A tryptophan near the start of a helix was the most distinctive residue of the site on this target, an HTH AraC/XylS-type domain-containing protein from Actinomycetes. The binder was a 67-residue minibinder that met the target through two helices.

Target sequence: MQLLLTEVLRLHLDTAPAAGHGWLTALRDPVLGPALEQLHSAPDRKWTVAELASAAAVSRSVIDERFRTVLGRSSIRYLHDWRMHIAQNLLASTSLPIGSVARRVGYDSEEAFSRAFKRAFGEAPSLWRSTGSADAAGLRTAARRR

Starting binder: MSEKLERLKREREELREIFKKAAEEFDEMVETGEADEEELEELEKILFAIYIRISLLRWRIKQEAKQ

Computed backbone of the complex, before any changes:
């Protein structure tokens, strides 16, 4: 009970994704936290800066400044990065067609999704999935083992 | 409510509890100053992985509840 599951997860997360600069601080930020909660909950939505500012009850200029100073990225760049992380997890944990994954993370074009995914992770989604099938099975099997 | 929906909700709550405890560990390591930069980065990666999983479960729960 004293030891957290984190010790076990460290042993199994050799390829754990990096959050990027300032992510945990941003989750706790009174301005960014509400905006991130909205953005994270609907990665497929075509969020605008105005909508994120409204969610945080601040102006567009305030939200833009907070994203830049805390996360080092624009809100739109952050959404793109978040979409890529969600897509990677969907590819590893499901058998959804690539086009379905693309749509679930807000891409209207599988081609645009595939180019963005390759840019982020170095391989096209289909190739990444074929090399990552053992990871997906291991992830599901590990969850079920306990 | 379906058995699948209840299972997904239970899994999400378990992960939320794990996230909370791991975040408390992170905060303690920062506060005491005993952790080096690599240890903090590693724990932050773990927190991020858990958070991604929670977010996916939240999305799946929404989809399942619509059915």

Every swap was made in the binder and compared with the running best. All structures and outcomes came from computation, not from experiment.

## Trial 1: position 42

When p.Glu42Ala was applied, predicted binding was essentially unchanged. Glu42, on the second helix, had no steady contact with the target, and alanine only grazed target Arg10. The position appeared peripheral, and the swap was not kept.

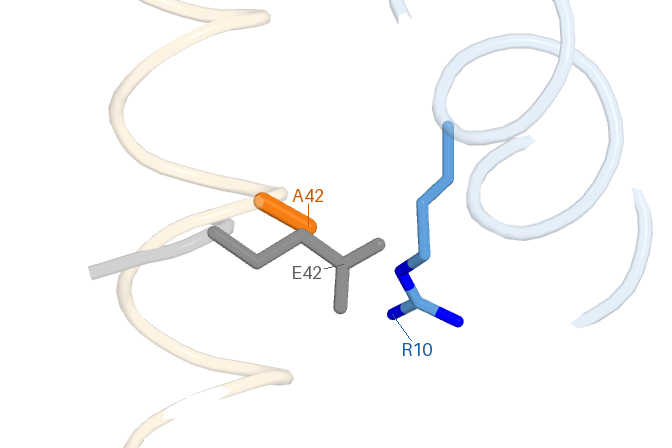
The p.Glu42Ala swap near target Arg10, with the old side chain gray, the new one orange and target residues blue. These views use one predicted model apiece and draw its polar contacts as dashes; the text counts only contacts that most of the models share.

## Trial 2: position 27

The p.Asp27Leu variant was predicted to bind more loosely than the running best. Asp27, on the first helix, had formed a salt bridge with target Arg28. Leucine lay against that arginine but offered no opposite charge, a likely cost. The binder also shifted, and its Glu44 lost a hydrogen bond to the backbone of target Leu24.

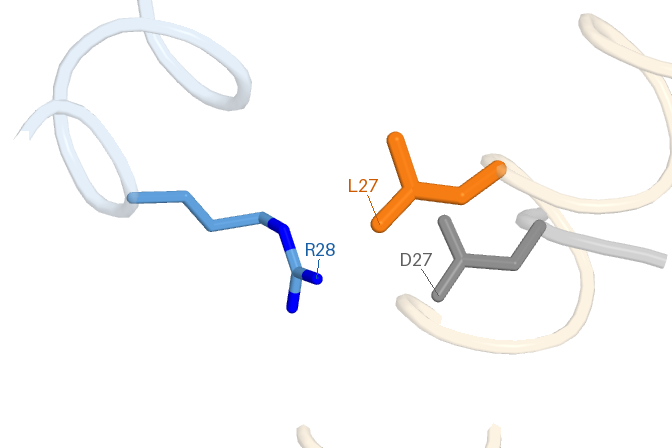
The p.Asp27Leu swap beside target Arg28.

## Trial 3: position 50

Carrying p.Ile50Gln, the binder was expected to attach less firmly. Ile50, on the second helix, had only brushed target Leu9, while glutamine found no steady partner and the pose moved. A polar amide may have suited this nonpolar surface poorly, although so faint a contact explained little.

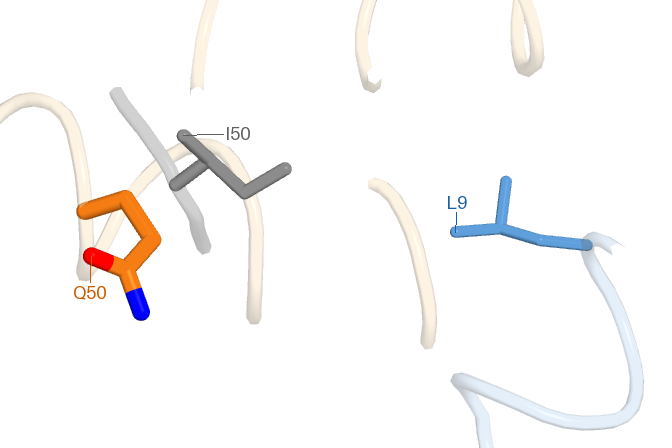
The p.Ile50Gln swap near target Leu9.

## Trial 4: position 51

Benchmarked against the running best, p.Tyr51Phe was about equal in predicted binding. Tyr51, on the second helix, had nestled against target Trp23, Leu27, His40 and Trp82, and hydrogen-bonded to His40. In a shifted pose, phenylalanine lost that bond and Trp82 but held the rest, suggesting that the hydroxyl was dispensable. Tyrosine was retained.

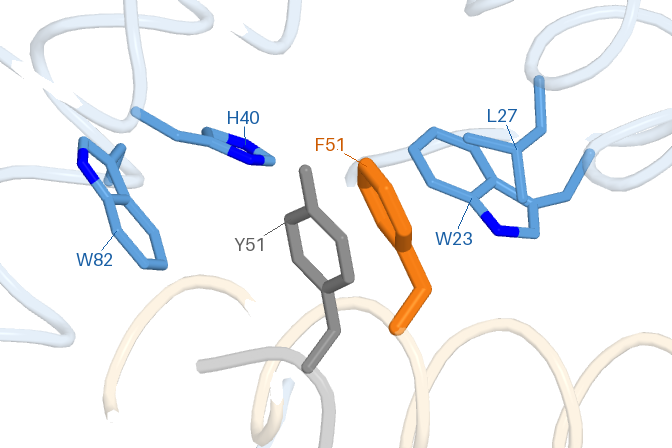
The p.Tyr51Phe swap among target Trp23, Leu27, His40 and Trp82.

## Trial 5: position 44

For this binder, p.Glu44Asp helped predicted binding. Glu44, on the second helix, had hydrogen-bonded to the backbone of target Leu24. Aspartate bonded to the backbone of Gly22, Trp23 and Leu24 and rested against the first two, though binder Tyr51 lost its bond to target His40.

The shorter side chain probably placed its carboxylate better at the start of this target helix, where exposed backbone NH groups favor a negative partner. This variant became the running best.

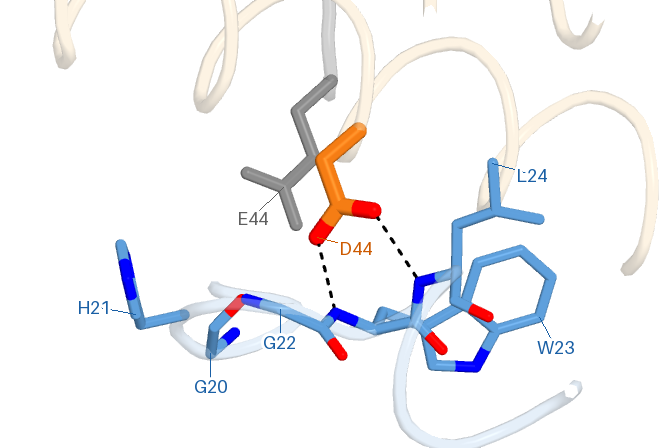
The p.Glu44Asp swap beside target Gly22, Trp23 and Leu24.

## Trial 6: position 27

When p.Asp27Ala was applied, predicted binding weakened sharply. Alanine could not reproduce the salt bridge to target Arg28, and the binder could no longer be placed reliably. That pairing may have helped to fix its orientation.

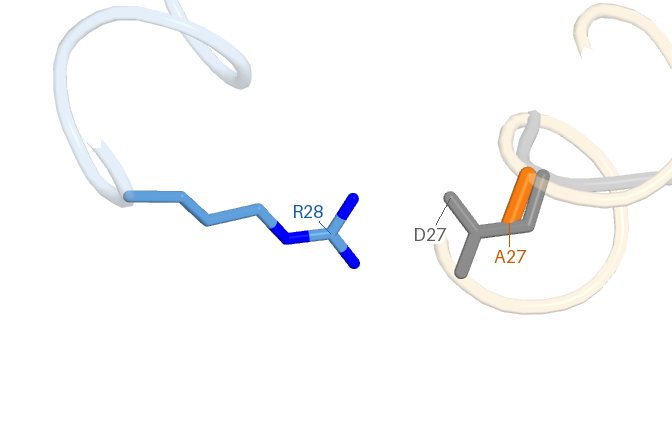
The p.Asp27Ala variant laid onto the earlier pose, near target Arg28.

## Trial 7: position 26

The p.Phe26Met variant was predicted to be a looser binder than the running best. Phe26, on the first helix, had pressed against target Leu24, which methionine scarcely reached. The pose shifted, drawing binder Tyr51 and Ser55 into hydrogen bonds with target His40, while binder Phe48 and Tyr51 left target Trp82. The rigid ring probably supported the arrangement better than a flexible chain.

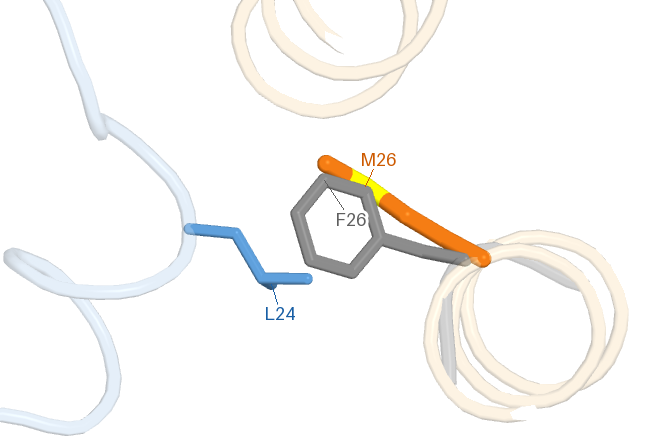
The p.Phe26Met swap at target Leu24, with the old binder laid onto the new pose.

## Trial 8: position 27

Carrying p.Asp27Ser, the binder was expected to attach far less firmly. The salt bridge to target Arg28 was given up, and no trustworthy pose emerged. A small, neutral hydroxyl was apparently no substitute for the carboxylate.

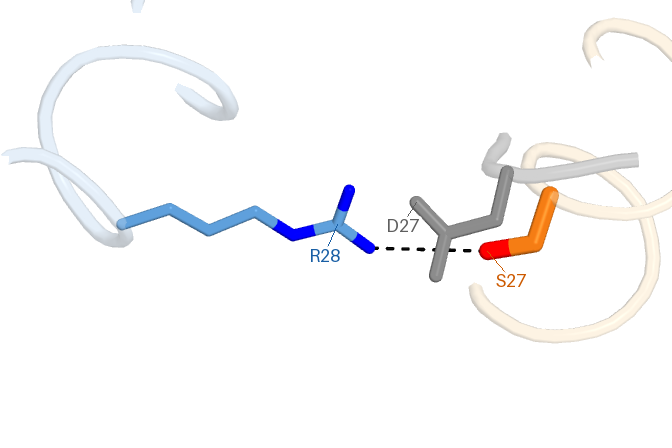
The p.Asp27Ser swap near target Arg28.

## Trial 9: positions 50 and 52

Benchmarked against the running best, p.Ile50Tyr with p.Ile52Tyr ranked lower for predicted binding. On the second helix, Ile50 had grazed target Val8, whereas Tyr50 lay against Leu9 and hydrogen-bonded to His12. Ile52 had met target Trp82, His85, Ile86 and Asn89. Tyr52 kept the first two, bonding to His85, and exchanged the others for Pro17.

The binder shifted, and its Phe19 and Leu47 lost target Trp23 while its Phe48 lost target Trp82. The added bulk may have displaced this packing, but neither swap could be blamed alone.

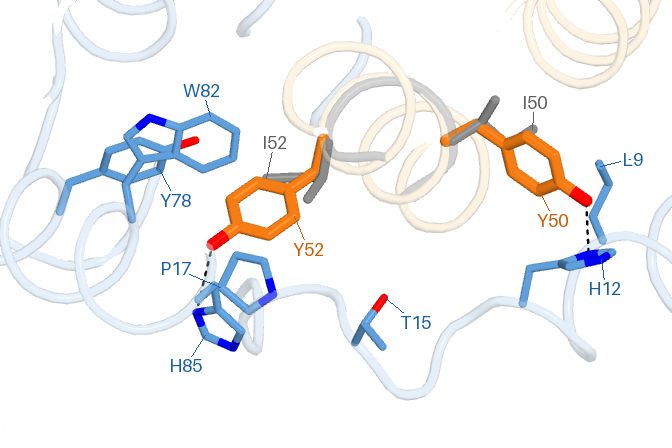
The p.Ile50Tyr and p.Ile52Tyr swaps near target Leu9, His12, Pro17, Trp82 and His85, with the old binder laid onto the new pose.

## Trial 10: positions 37 and 59

For this binder, p.Glu37Tyr with p.Trp59Tyr hindered predicted binding. Both positions lay on the second helix. Tyr37 touched target Ala18 and His21 but lacked the hydrogen bond that glutamate had made to His21. Trp59 had leaned on target Arg104, a pairing suited to a broad aromatic ring, whereas tyrosine made only glancing contact. The pose also moved, and the effects could not be separated.

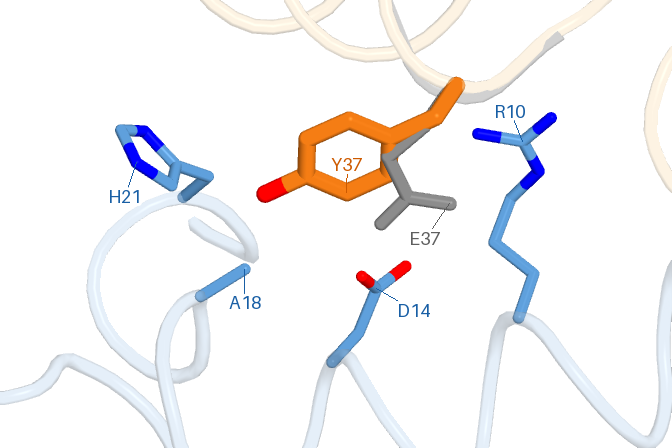
The p.Glu37Tyr swap near target Ala18 and His21, with the old binder laid onto the new pose.

## Trial 11: position 44

When p.Asp44Lys was applied, predicted binding fell steeply. The hydrogen bonds to the backbone of target Gly22, Trp23 and Leu24 vanished, and lysine merely skimmed Trp23. Its positively charged amine could not accept bonds from backbone NH groups, which probably accounted for the loss.

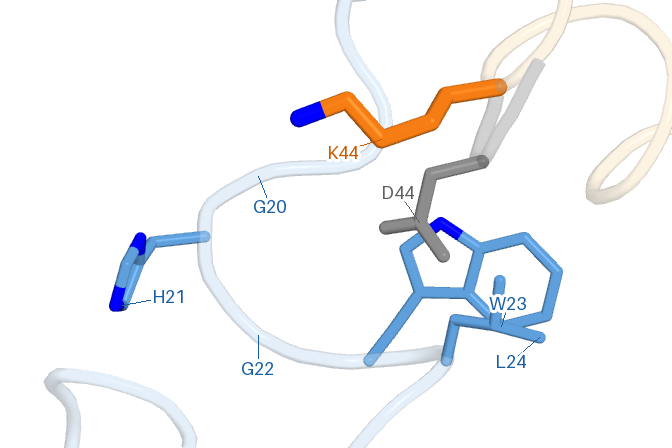
The p.Asp44Lys swap beside target Gly22, Trp23 and Leu24.

## Trial 12: position 27

The p.Asp27Glu variant was predicted to bind far more loosely than the running best. Although glutamate preserved the charge that had paired with target Arg28, no dependable pose was found. With leucine, alanine and serine also faring worse, the position seemed to need both the charge and the short reach of aspartate.

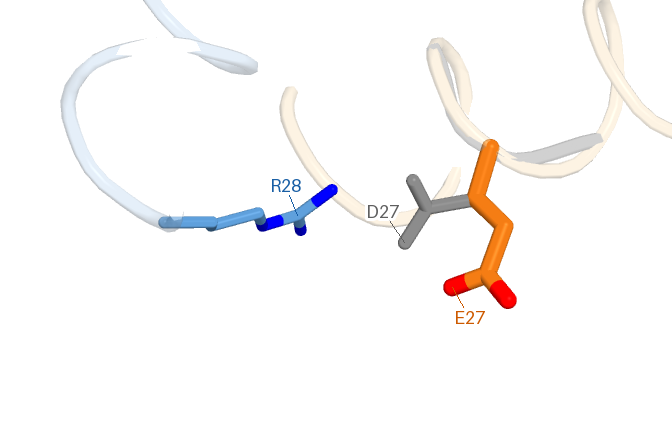
The p.Asp27Glu variant laid onto the earlier pose, near target Arg28.

## Trial 13: position 48

Carrying p.Phe48Ile, the binder was expected to attach much less firmly. Phe48, on the second helix, had contacted target Pro17, Ala19, Trp23, Trp82 and His85. Isoleucine held only Pro17 and Trp23, and binder Ser55 also lost target Trp82. The smaller, branched side chain seemed unable to span the two tryptophans.

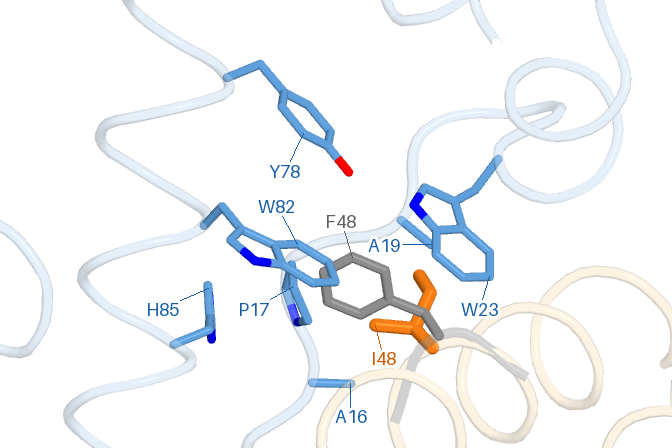
The p.Phe48Ile swap among target Pro17, Ala19, Trp23, Trp82 and His85.

## Trial 14: positions 41 and 52

Benchmarked against the running best, p.Glu41Arg with p.Ile52Val ranked higher for predicted binding. Neither residue at position 41, on the second helix, made steady contact. Val52 kept isoleucine's partners, target Trp82, His85, Ile86 and Asn89, in a shifted pose. A closer fit or the altered charge may have helped, but the contacts did not single out either swap. Both were carried forward.

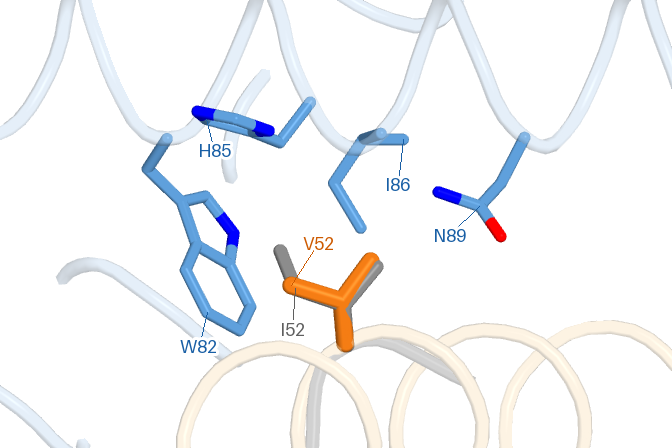
The p.Ile52Val swap against target Trp82, His85, Ile86 and Asn89.

## Trial 15: position 56

For this binder, p.Leu56Val improved predicted binding. Like leucine, valine sat on the second helix against target Ile86, Asn89 and Leu90. The pose changed, however, bringing binder Glu11 and Leu15 onto target Leu4 and binder Ile18 onto target Met1. The shorter side chain may have let the binder settle so that its first helix engaged more fully. The swap joined the running best.

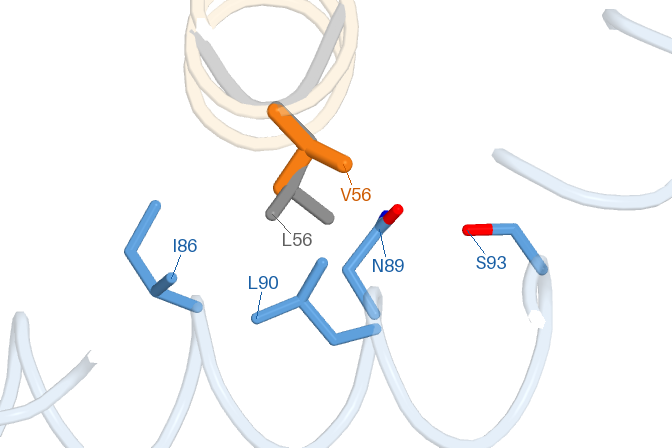
The p.Leu56Val swap against target Ile86, Asn89 and Leu90, with the old binder laid onto the new pose.

## Trial 16: position 45

When p.Lys45Asn was applied, predicted binding stayed about the same. Lys45, on the second helix, had rested on target Ala16, which asparagine hardly met, while binder Arg53 gained contact with target Asn89. The lysine contact seemed minor or easily offset, and the swap was not kept.

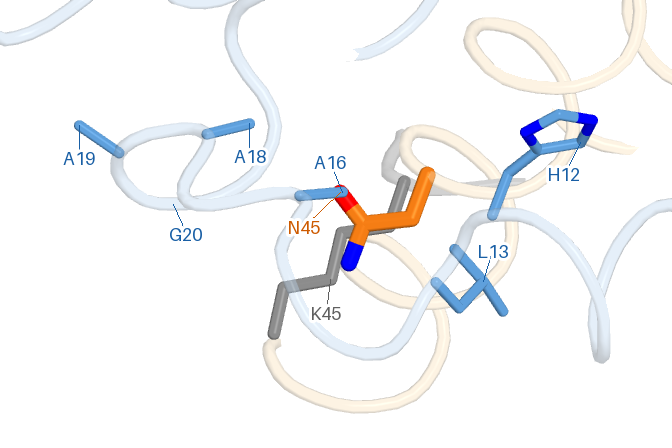
The p.Lys45Asn swap near target Ala16.

## Trial 17: position 19

The p.Phe19His variant was predicted to bind on a par with the running best. Phe19, on the first helix, had lain against target Trp23, which histidine only brushed. The pose shifted, and contacts with target Leu4 and Ala16 were lost. The contacts did not explain why this was tolerated, and phenylalanine was retained.

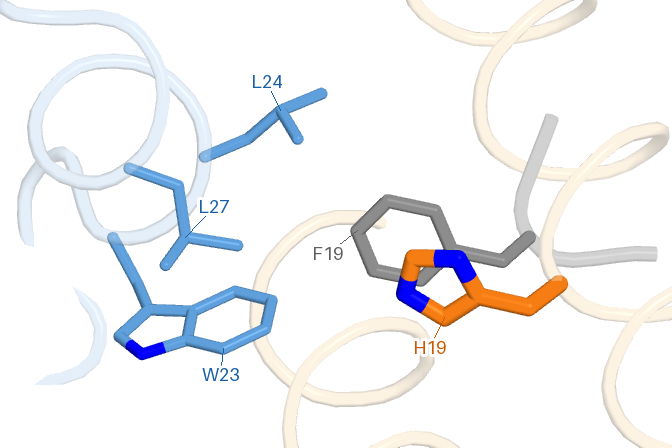
The p.Phe19His swap near target Trp23, Leu24 and Leu27.

## The overall best and the target's preferences

The best design carried p.Glu41Arg, p.Glu44Asp, p.Ile52Val and p.Leu56Val. It had a confidently modelled interface and was predicted to bind far better than the starting design.

Final binder: MSEKLERLKREREELREIFKKAAEEFDEMVETGEADEEELRELDKILFAIYVRISVLRWRIKQEAKQ

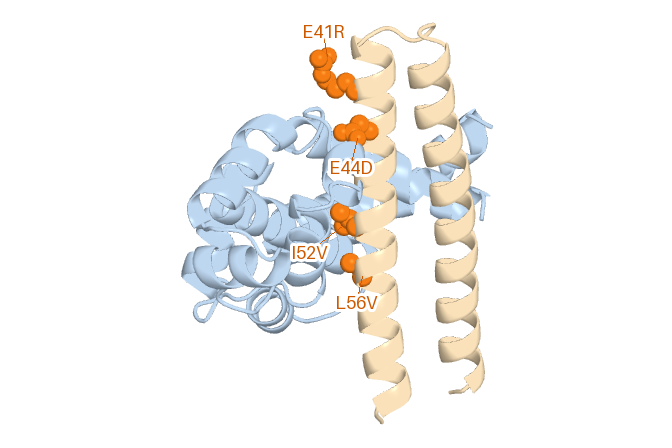
The final complex, with the target pale blue, the binder pale orange and side chains that differ from the start as orange spheres.

The predictions favored two short acidic anchors on the binder: Asp27 for target Arg28, and Asp44 for the target backbone around Trp23 and Leu24. They also favored aromatic rings at binder position 48, between target Trp23 and Trp82, and at position 26, against target Leu24. Binder position 51 accepted tyrosine or phenylalanine, while positions 19, 42 and 45 tolerated the swaps tried.

Along the target helix from Trp82 to Leu90, compact nonpolar side chains were preferred: valine at binder position 56 and, on evidence from a paired swap, at 52. The changes to avoid, by these predictions, were any tested replacement of Asp27, even glutamate, a positive charge at 44, loss of the ring at 26 or 48, glutamine at 50, and paired tyrosines at 50 and 52 or at 37 and 59.